User: What is the target?

Expert: It is dual specificity protein phosphatase 23 from Patellogastropoda, the true limpets.

User: Here are the sequences, with an antibody Fv as the binder.

Target: MEGQFPLHFSWIVEDELCALAFPHLKDNLRYLVCNNVGYLVSLTAERSPDIQGFEDVIFPDLELVTIGIKDFTAPSLEQVKIFLQIMEQGKQNRKAVAIHCAHGKGRTGTIAACYLVKTYGLTSQQALDKVRQLRPGSVETVTQEQLVAEFETWYKDKLL

Starting Fv: VH: EVQLVESGGGLVQPGGSLRLSCAASGFDIAFYSMHWVRQAPGKGLEWVASIRATYGYTSYADSVKGRFTISADTSKNTAYLQMNSLRAEDTAVYYCARLARSSNNPERNSYWGQGTLVTVSS VL: DIQMTQSPSSLSASVGDRVTITCRASQSVYFNLAWYQQKPGKAPKLLIYSASILQSGVPSRFSGSRSGTDFTLTISSLQPEDFATYYCQQNASYPYTFGQGTKVEIK

Predicted complex (target, then binder):
């Protein structure tokens, strides 16, 4: 019965970016490491995974990074930029990145959509559609949808 | 509908070269790892190579390292296997595939082409 | 490299029989184990992924389980369309590896 894999786990882009619900178990973290994840990005402002309770179980190649977003709200553009820097670090180190919030849908889906806009050149609507296809119920609020569109506009202006 | 269609198989002499193609439709290969898996006549499945096209990451079975090169062209939604220095033991049906990945969200999680036969014989 | 040792290499069974196929990994793969079915002249078809999750559209008589590095595919009541070769495959680390296959034949 022990060792169940992470709840709501899926790859958004295989071997680059995966998403999950809140990782309650050390075997959830072992699963991520076994799948070459080097960065776990926690989007929950309300709580963090208990990584300190796992320190006697060695995860030397897994780094926890917190970008706390209030539940049911959108990230700021600065929070998206921080996440994109982590993705670049993962690319440089040949490690995948995992993101989570409580259920792996609203906040997680919003950040993932922004990644797809920047990295794969999708429009905001194409990115929302892709994330929702891969993870049903993703991007839960109008404000979250609007942030993805705002990010696309900002990114296009930056390229000019 | 997802489809993978292999082409480029045929008869080739030992030491020769051949390039296989895998045309994908119904999904964008930029978001998935693409795999080649082969099966010698009467034998089991052998994983050959994989590519993550956008990052350019590749992996190979030891039996083909240095001789085979996997590549992809995302603008054509096509993966390729360049096979050099072919040997008799490379004779097999070659499949292009998306192999299963871990997930607990619903989606069909694997797709295979029909295979293309490569025969290495003098 | 992770070796996958599959047993038996072949078996004969009758329609309605319970069939069990096992696969052992040479080191831990956690849940990164899939089961494929292949019929003659056809490409493999995914049955089970993540050790125990049934692929959509696969009949519920198929099930998978894990105990440490030992994995089991079970067919609870064999049907005529289940006579095929079955392969396990680890997807924990490159190179990915298959078991050698189990041919299930009609008795």
């Amino acid at each position: 019965m022990e060792g169940q894999f992470p709840l709501h786990f899926s790859w958004i882009v295989e071997d680059e970016l995966c998403a999950l619900a809140f990782p309650h178990l050390k075997d959830n973290l072992r699963y991520l490491v076994c799948n070459n994840v080097g960065y776990l990005v926690s989007l929950t402002a309300e709580r963090s995974p208990d990584i300190q309770g796992f320190e006697d179980v060695i995860f030397p190649d897994l780094e926890l990074v917190t970008i706390g977003i209030k539940d049911f709200t959108a990230p700021s553009l600065e929070q998206v930029k921080i996440f994109l820097q982590i993705m670049e670090q993962g690319k440089q180190n040949r490690k995948a990145v995992a993101i989570h919030c409580a259920h792996g849908k609203g906040r997680t889906g919003t950040i993932a959509a922004c990644y797809l806009v920047k990295t794969y050149g999708l429009t905001s609507q194409q990115a929302l559609d892709k994330v929702r296809q891969l993870r049903p119920g993703s991007v839960e609020t109008v404000t979250q949808e609007q942030l993805v569109a705002e990010f696309e506009t900002w990114y296009k202006d930056k390229l000019l | 509908e997802v489809q993978l269609v292999e082409s480029g198989g045929g008869l080739v002499q030992p030491g020769g070269s051949l390039r296989l193609s895998c045309a994908a439709s119904g999904f964008d290969i930029a978001f998935y790892s693409m795999h080649w898996v082969r099966q010698a006549p009467g034998k089991g499945l052998e994983w050959v190579a994989s590519i993550r096209a956008t990052y350019g990451y590749t992996s190979y079975a030891d039996s083909v390292k240095g001789r085979f090169t996997i590549s992809a062209d995302t603008s054509k939604n096509t993966a390729y296997l360049q096979m050099n220095s072919l040997r008799a033991e490379d004779t097999a049906v070659y499949y292009c595939a998306r192999l299963a990945r871990s997930s607990n969200n619903p989606e069909r999680n694997s797709y295979w082409g029909q295979g293309t036969l490569v025969t290495v014989s003098s | 490299d992770i070796q996958m040792t599959q047993s038996p290499s072949s078996l004969s069974a009758s329609v309605g029989d319970r069939v069990t196929i096992t696969c052992r990994a040479s080191q831990s793969v956690y849940f990164n184990l899939a089961w494929y079915q292949q019929k003659p002249g056809k490409a493999p078809k995914l049955l089970i992924y993540s050790a125990s999750i049934l692929q959509s559209g696969v009949p519920s008589r198929f099930s998978g389980s894990r105990s440490g590095t030992d994995f089991t595919l079970t067919i609870s009541s064999l049907q005529p369309e289940d006579f095929a070769t079955y392969y396990c495959q680890q997807n924990a680390s490159y190179p990915y590896t298959f078991g050698q296959g189990t041919k299930v034949e009609i008795k």

Where is the site?

Expert: It centers on the target's acidic Glu14, Asp15 and Glu16. The heavy chain (HC) covers these and reaches Lys91 and Tyr120, while the light chain (LC) meets Phe5, Tyr31 and Cys34. Numbering is sequential along each chain, and residues without HC or LC are the target's. All structures and outcomes here are computed predictions, not assay results. Each mutant is compared with the template, the best design so far.

User: Does the HC Y32D, LC A92F mutant lose predicted affinity?

Expert: Yes, a great deal. In the template, HC Tyr32 packs against Glu14 and LC Ala92 grazes Cys34. The mutant has no reliable pose. Aspartate may repel Glu14, but either mutation could be responsible.

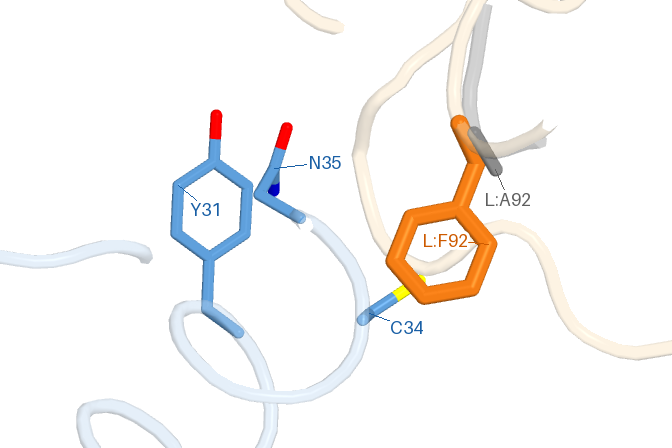
LC A92F overlaid on the template's pose near Tyr31, Cys34 and Asn35, with the old side chain gray, the new one orange and target residues blue. Here and below, any dashes link polar atoms that lie close in one sampled model; a bond that most other predictions lack is treated as absent in the text.

User: What affinity change is expected for HC A30Y, S33H and N105T?

Expert: A large decrease, with no dependable pose. HC Ala30 lies against Tyr120, HC Ser33 hydrogen-bonds to Glu14 and Asp15, and HC Asn105 only brushes the target. Histidine might crowd the serine's polar niche, though nothing isolates that.

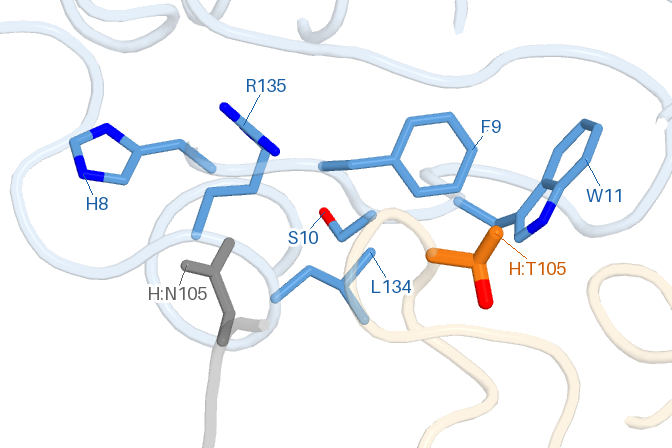
HC N105T overlaid on the template's pose near His8, Ser10 and Leu134.

User: If we swap in LC S50N and A92I, does the modelled hold change?

Expert: Yes, it improves, and this mutant becomes the template. LC Asn50 keeps the serine's Phe5 contact, while LC Ile92 packs against Cys34, which alanine hardly reaches. HC Ser102 shifts from Tyr31 to Phe5, and LC Ile53 leaves Phe5. Extra nonpolar contact plausibly helps, but the mutations share the credit.

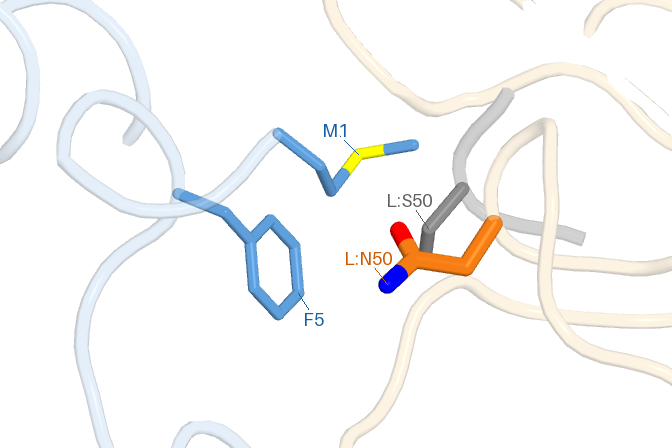
LC S50N with Met1 and Phe5.

User: Is the HC S102W, E107T mutant predicted to bind more tightly than the template?

Expert: No, far less tightly, and its placement is uncertain. HC Ser102 sits against Phe5, where tryptophan may be too large. HC Glu107 only skims Gln133 and Leu134, so its role is unclear.

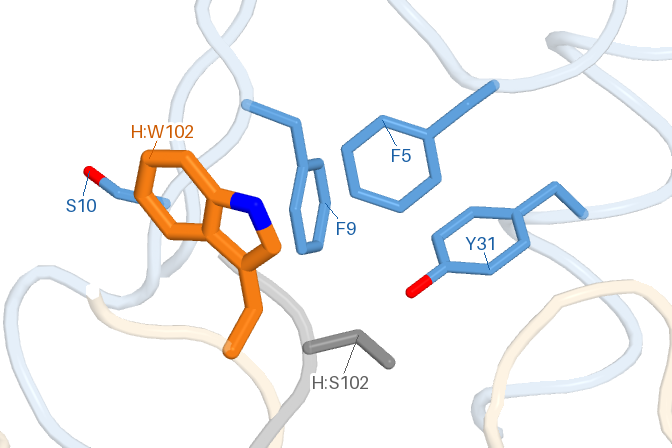
HC S102W overlaid on the template's pose near Phe5, Phe9 and Tyr31.

User: Do HC Y55H and LC N50I cost affinity?

Expert: Yes, the predicted loss is large. HC His55 still packs against Glu16 and Lys91, but trades the tyrosine's hydrogen bond with Tyr115 for one with Glu16. LC Ile50 retains Phe5. The smaller ring may fill its space poorly, though these modest changes hardly explain the drop.

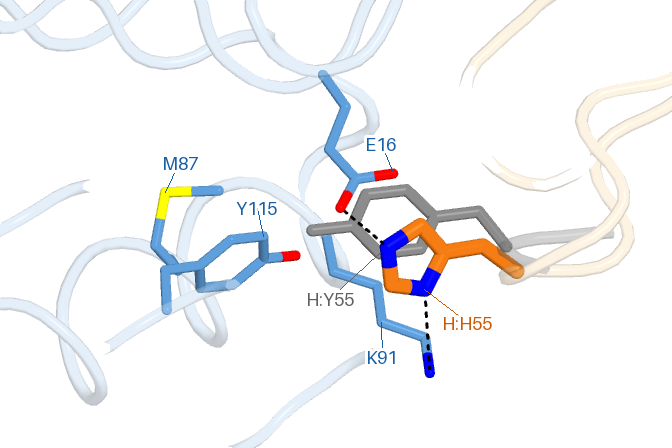
HC Y55H with Glu16, Lys91 and Tyr115.

User: What is expected from HC N105M with LC F31V and I92M?

Expert: A steep decrease in predicted affinity. In this template, HC Asn105 hydrogen-bonds to Ser10 and the Leu134 backbone, whereas methionine only packs nearby. LC Val31 keeps Phe5 but loses Gln4, and LC Met92 keeps Cys34. Those losses may outweigh new polar contacts from HC Arg101 and HC Ser103.

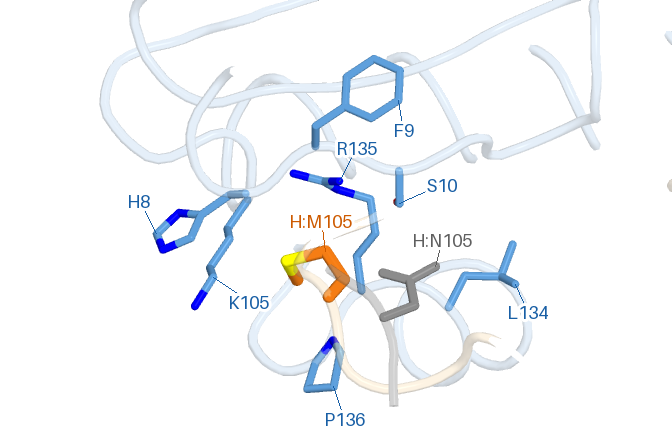
HC N105M with His8, Ser10, Leu134 and Arg135.

User: With LC F31L alone, does the binder hold on any differently?

Expert: Yes, its modelled hold is much weaker. LC Phe31 packs against Gln4 and Phe5, but leucine settles against Gly3 and Tyr31, and LC Asn32 loses its hydrogen bond to Tyr31. A flat ring apparently suits this aromatic patch better than a branched side chain.

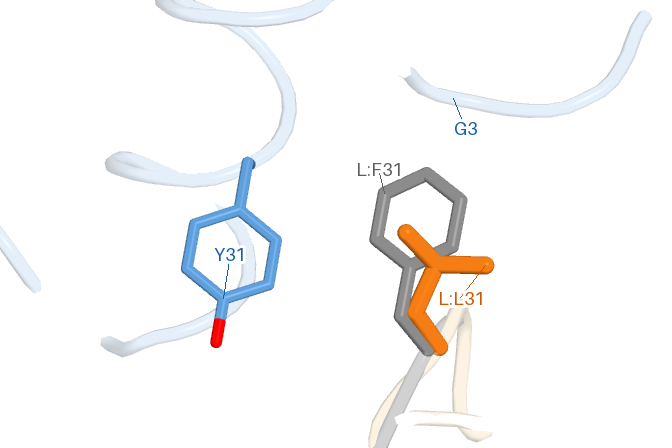
LC F31L with Gly3 and Tyr31, the old binder overlaid on the new pose.

User: Does HC R52F bind more tightly than the template?

Expert: No, predicted binding is far weaker, with no trustworthy pose. HC Arg52 forms a salt bridge with Glu16 and hydrogen-bonds to Tyr120 and the Glu14 backbone. A rigid, nonpolar ring probably fits badly against this acidic stretch.

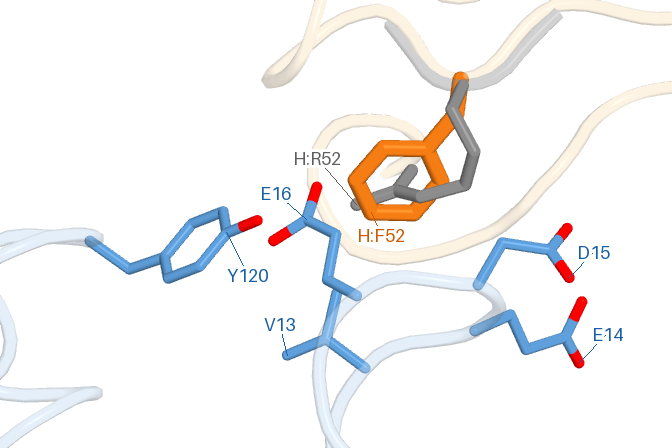
HC R52F overlaid on the template's pose near Glu14, Glu16 and Tyr120.

User: Is affinity lost with HC R52N plus LC Y30H and I92H?

Expert: Yes, heavily, in a prediction that settles on no clear pose. Besides the arginine's salt bridge, this removes LC Tyr30, which covers Arg30, Tyr31 and Cys34, and LC Ile92, which also meets Cys34. Polar histidines may suit that patch poorly, but the three effects are inseparable.

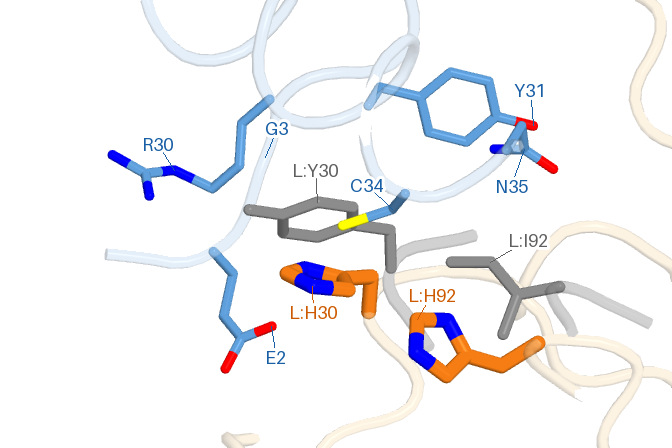
LC Y30H and I92H with Arg30, Tyr31 and Cys34.

User: What affinity change is expected for HC F31V with LC A51V?

Expert: A large decrease, without a credible pose. HC Phe31 nestles among Leu116, Tyr120, Leu122 and Lys130, a space valine probably underfills. LC Ala51 has no lasting target contact, so any effect there is likely indirect.

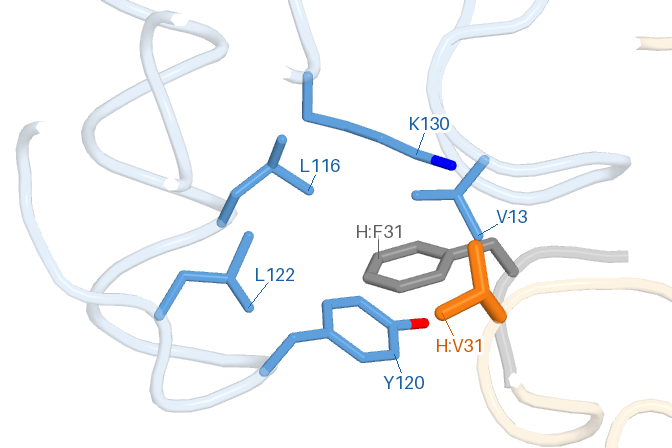
HC F31V overlaid on the template's pose near Leu116, Tyr120 and Lys130.

User: If we swap in HC Y55W and Y57R, does the hold change?

Expert: Yes, the modelled hold weakens. HC Trp55 adds packing against Met87 and Gly90 and hydrogen-bonds to Glu16 instead of Tyr115. HC Tyr57 bonds to the Lys91 backbone and lies against Arg94, whereas arginine scarcely reaches Arg94 or Asn36. Like charges may repel here.

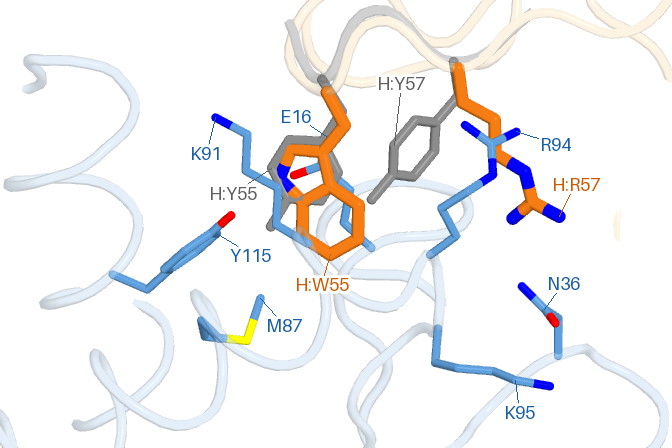
HC Y55W and Y57R with Glu16, Lys91 and Arg94.

User: Do HC P106E and LC I92L give tighter binding than the template?

Expert: No, predicted binding is much looser, and the pose is unresolved. HC Pro106 rests on Pro136 and LC Ile92 on Cys34. Either the new charge or the altered branching could matter; the contacts do not say which.

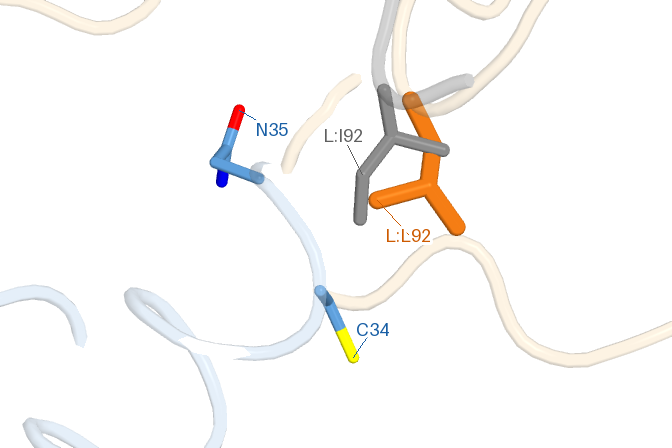
LC I92L with Cys34 and Asn35.

User: Does the HC Y55W, S102A, P106K mutant lose affinity?

Expert: No, it gains predicted affinity and becomes the template. HC Trp55 keeps the tyrosine's partners, adds a hydrogen bond to Glu16, and spreads onto Met87, Gly90 and Lys95. HC Ala102 meets Tyr31 instead of Phe5, and HC Lys106 gives up the Pro136 contact. The broader ring plausibly helps with HC Tyr57 still present, though all three mutations contribute to the result.

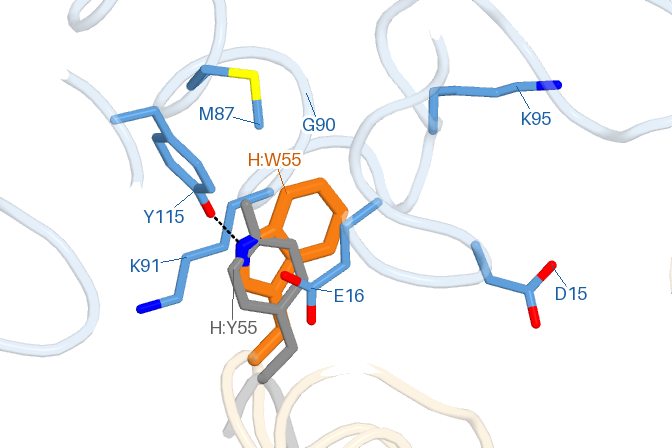
HC Y55W with Glu16, Met87, Lys91 and Tyr115.

User: What is expected from HC R52G with LC N50S?

Expert: An increase in predicted affinity, so both carry forward. Glycine forfeits the arginine's salt bridge, but the backbones of HC Ala53 and HC Thr54 now hydrogen-bond to Glu16. Removing the side chain may let the loop close around that carboxylate. LC Ser50, the original residue, swaps asparagine's Tyr31 bond for Phe5 packing and may also contribute.

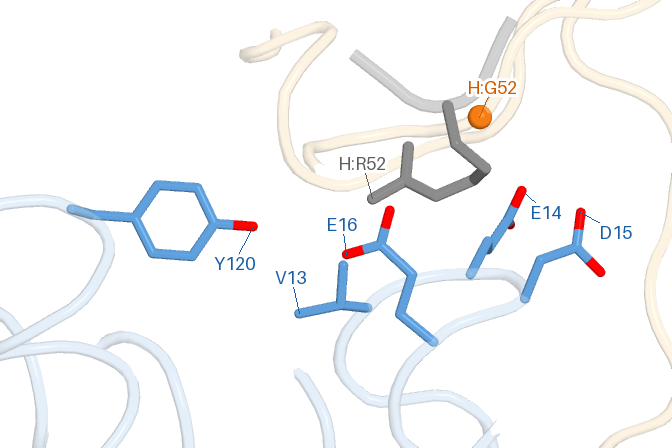
HC R52G with Glu14, Asp15 and Glu16.

User: If we swap in HC G52R and LC I92L, is the hold any different?

Expert: Yes, the computed hold is far weaker. Arginine regains its salt bridge, but both new backbone bonds to Glu16 vanish, suggesting that they serve better. LC Leu92 still meets Cys34, yet it appears in both this and an earlier weakened mutant, so it may share the blame.

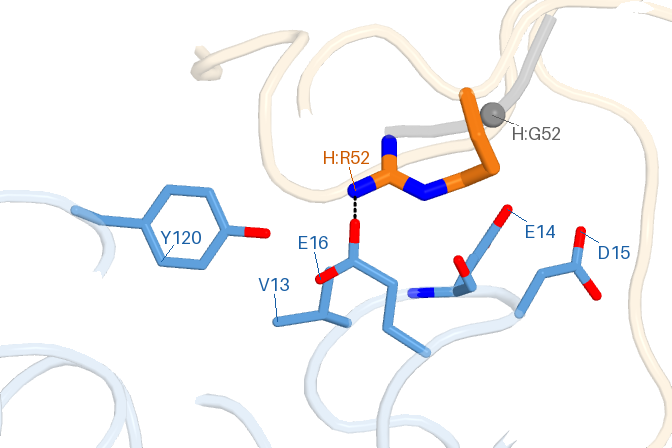
HC G52R with Glu14, Glu16 and Tyr120.

User: Does HC A30D bind more tightly than the template?

Expert: Yes, it is predicted to, and it carries forward. HC Asp30 keeps alanine's packing and backbone hydrogen bond with Tyr120, while nearby HC Asp28 gains a salt bridge to Lys130. The benefit seems indirect, perhaps from added negative charge near that lysine.

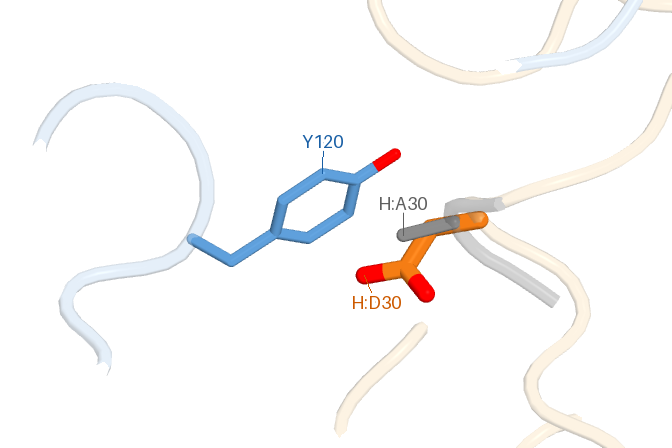
HC A30D with Tyr120.

User: Which design is best overall?

Expert: That last mutant, with a confidently modelled interface and far better predicted binding than the start. It carries HC A30D, R52G, Y55W, S102A and P106K, plus LC A92I.

Final Fv: VH: EVQLVESGGGLVQPGGSLRLSCAASGFDIDFYSMHWVRQAPGKGLEWVASIGATWGYTSYADSVKGRFTISADTSKNTAYLQMNSLRAEDTAVYYCARLARASNNKERNSYWGQGTLVTVSS VL: DIQMTQSPSSLSASVGDRVTITCRASQSVYFNLAWYQQKPGKAPKLLIYSASILQSGVPSRFSGSRSGTDFTLTISSLQPEDFATYYCQQNISYPYTFGQGTKVEIK

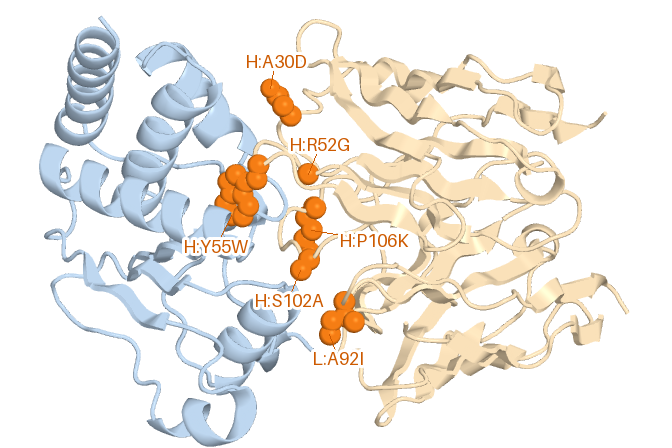
The final complex, with the target pale blue, the binder pale orange and side chains that differ from the start as orange spheres.

User: What does this target want from a binder?

Expert: The predictions favor polar partners for the acidic center: HC Ser33 and HC Arg101 at Glu14 and Asp15, and the backbone of HC 53 to 55 at Glu16, apparently helped by glycine at HC 52. Around it they favor aromatics, with HC Phe31 by Leu116 and Tyr120, HC Trp55 and HC Tyr57 by Lys91, and LC Tyr30 and LC Phe31 by Cys34 and Tyr31. HC Asn104 bonds to the backbone of Pro6 and Phe9, and aspartates at HC 28 and 30 suit the Lys130 edge.

The clearest things to avoid are phenylalanine at HC 52 and leucine at LC 31. Less certainly, since these mutations come in combinations, the predictions favor a small residue at HC 102 and isoleucine at LC 92, and disfavor shrinking HC Phe31, an acid at HC 32 or arginine at HC 57.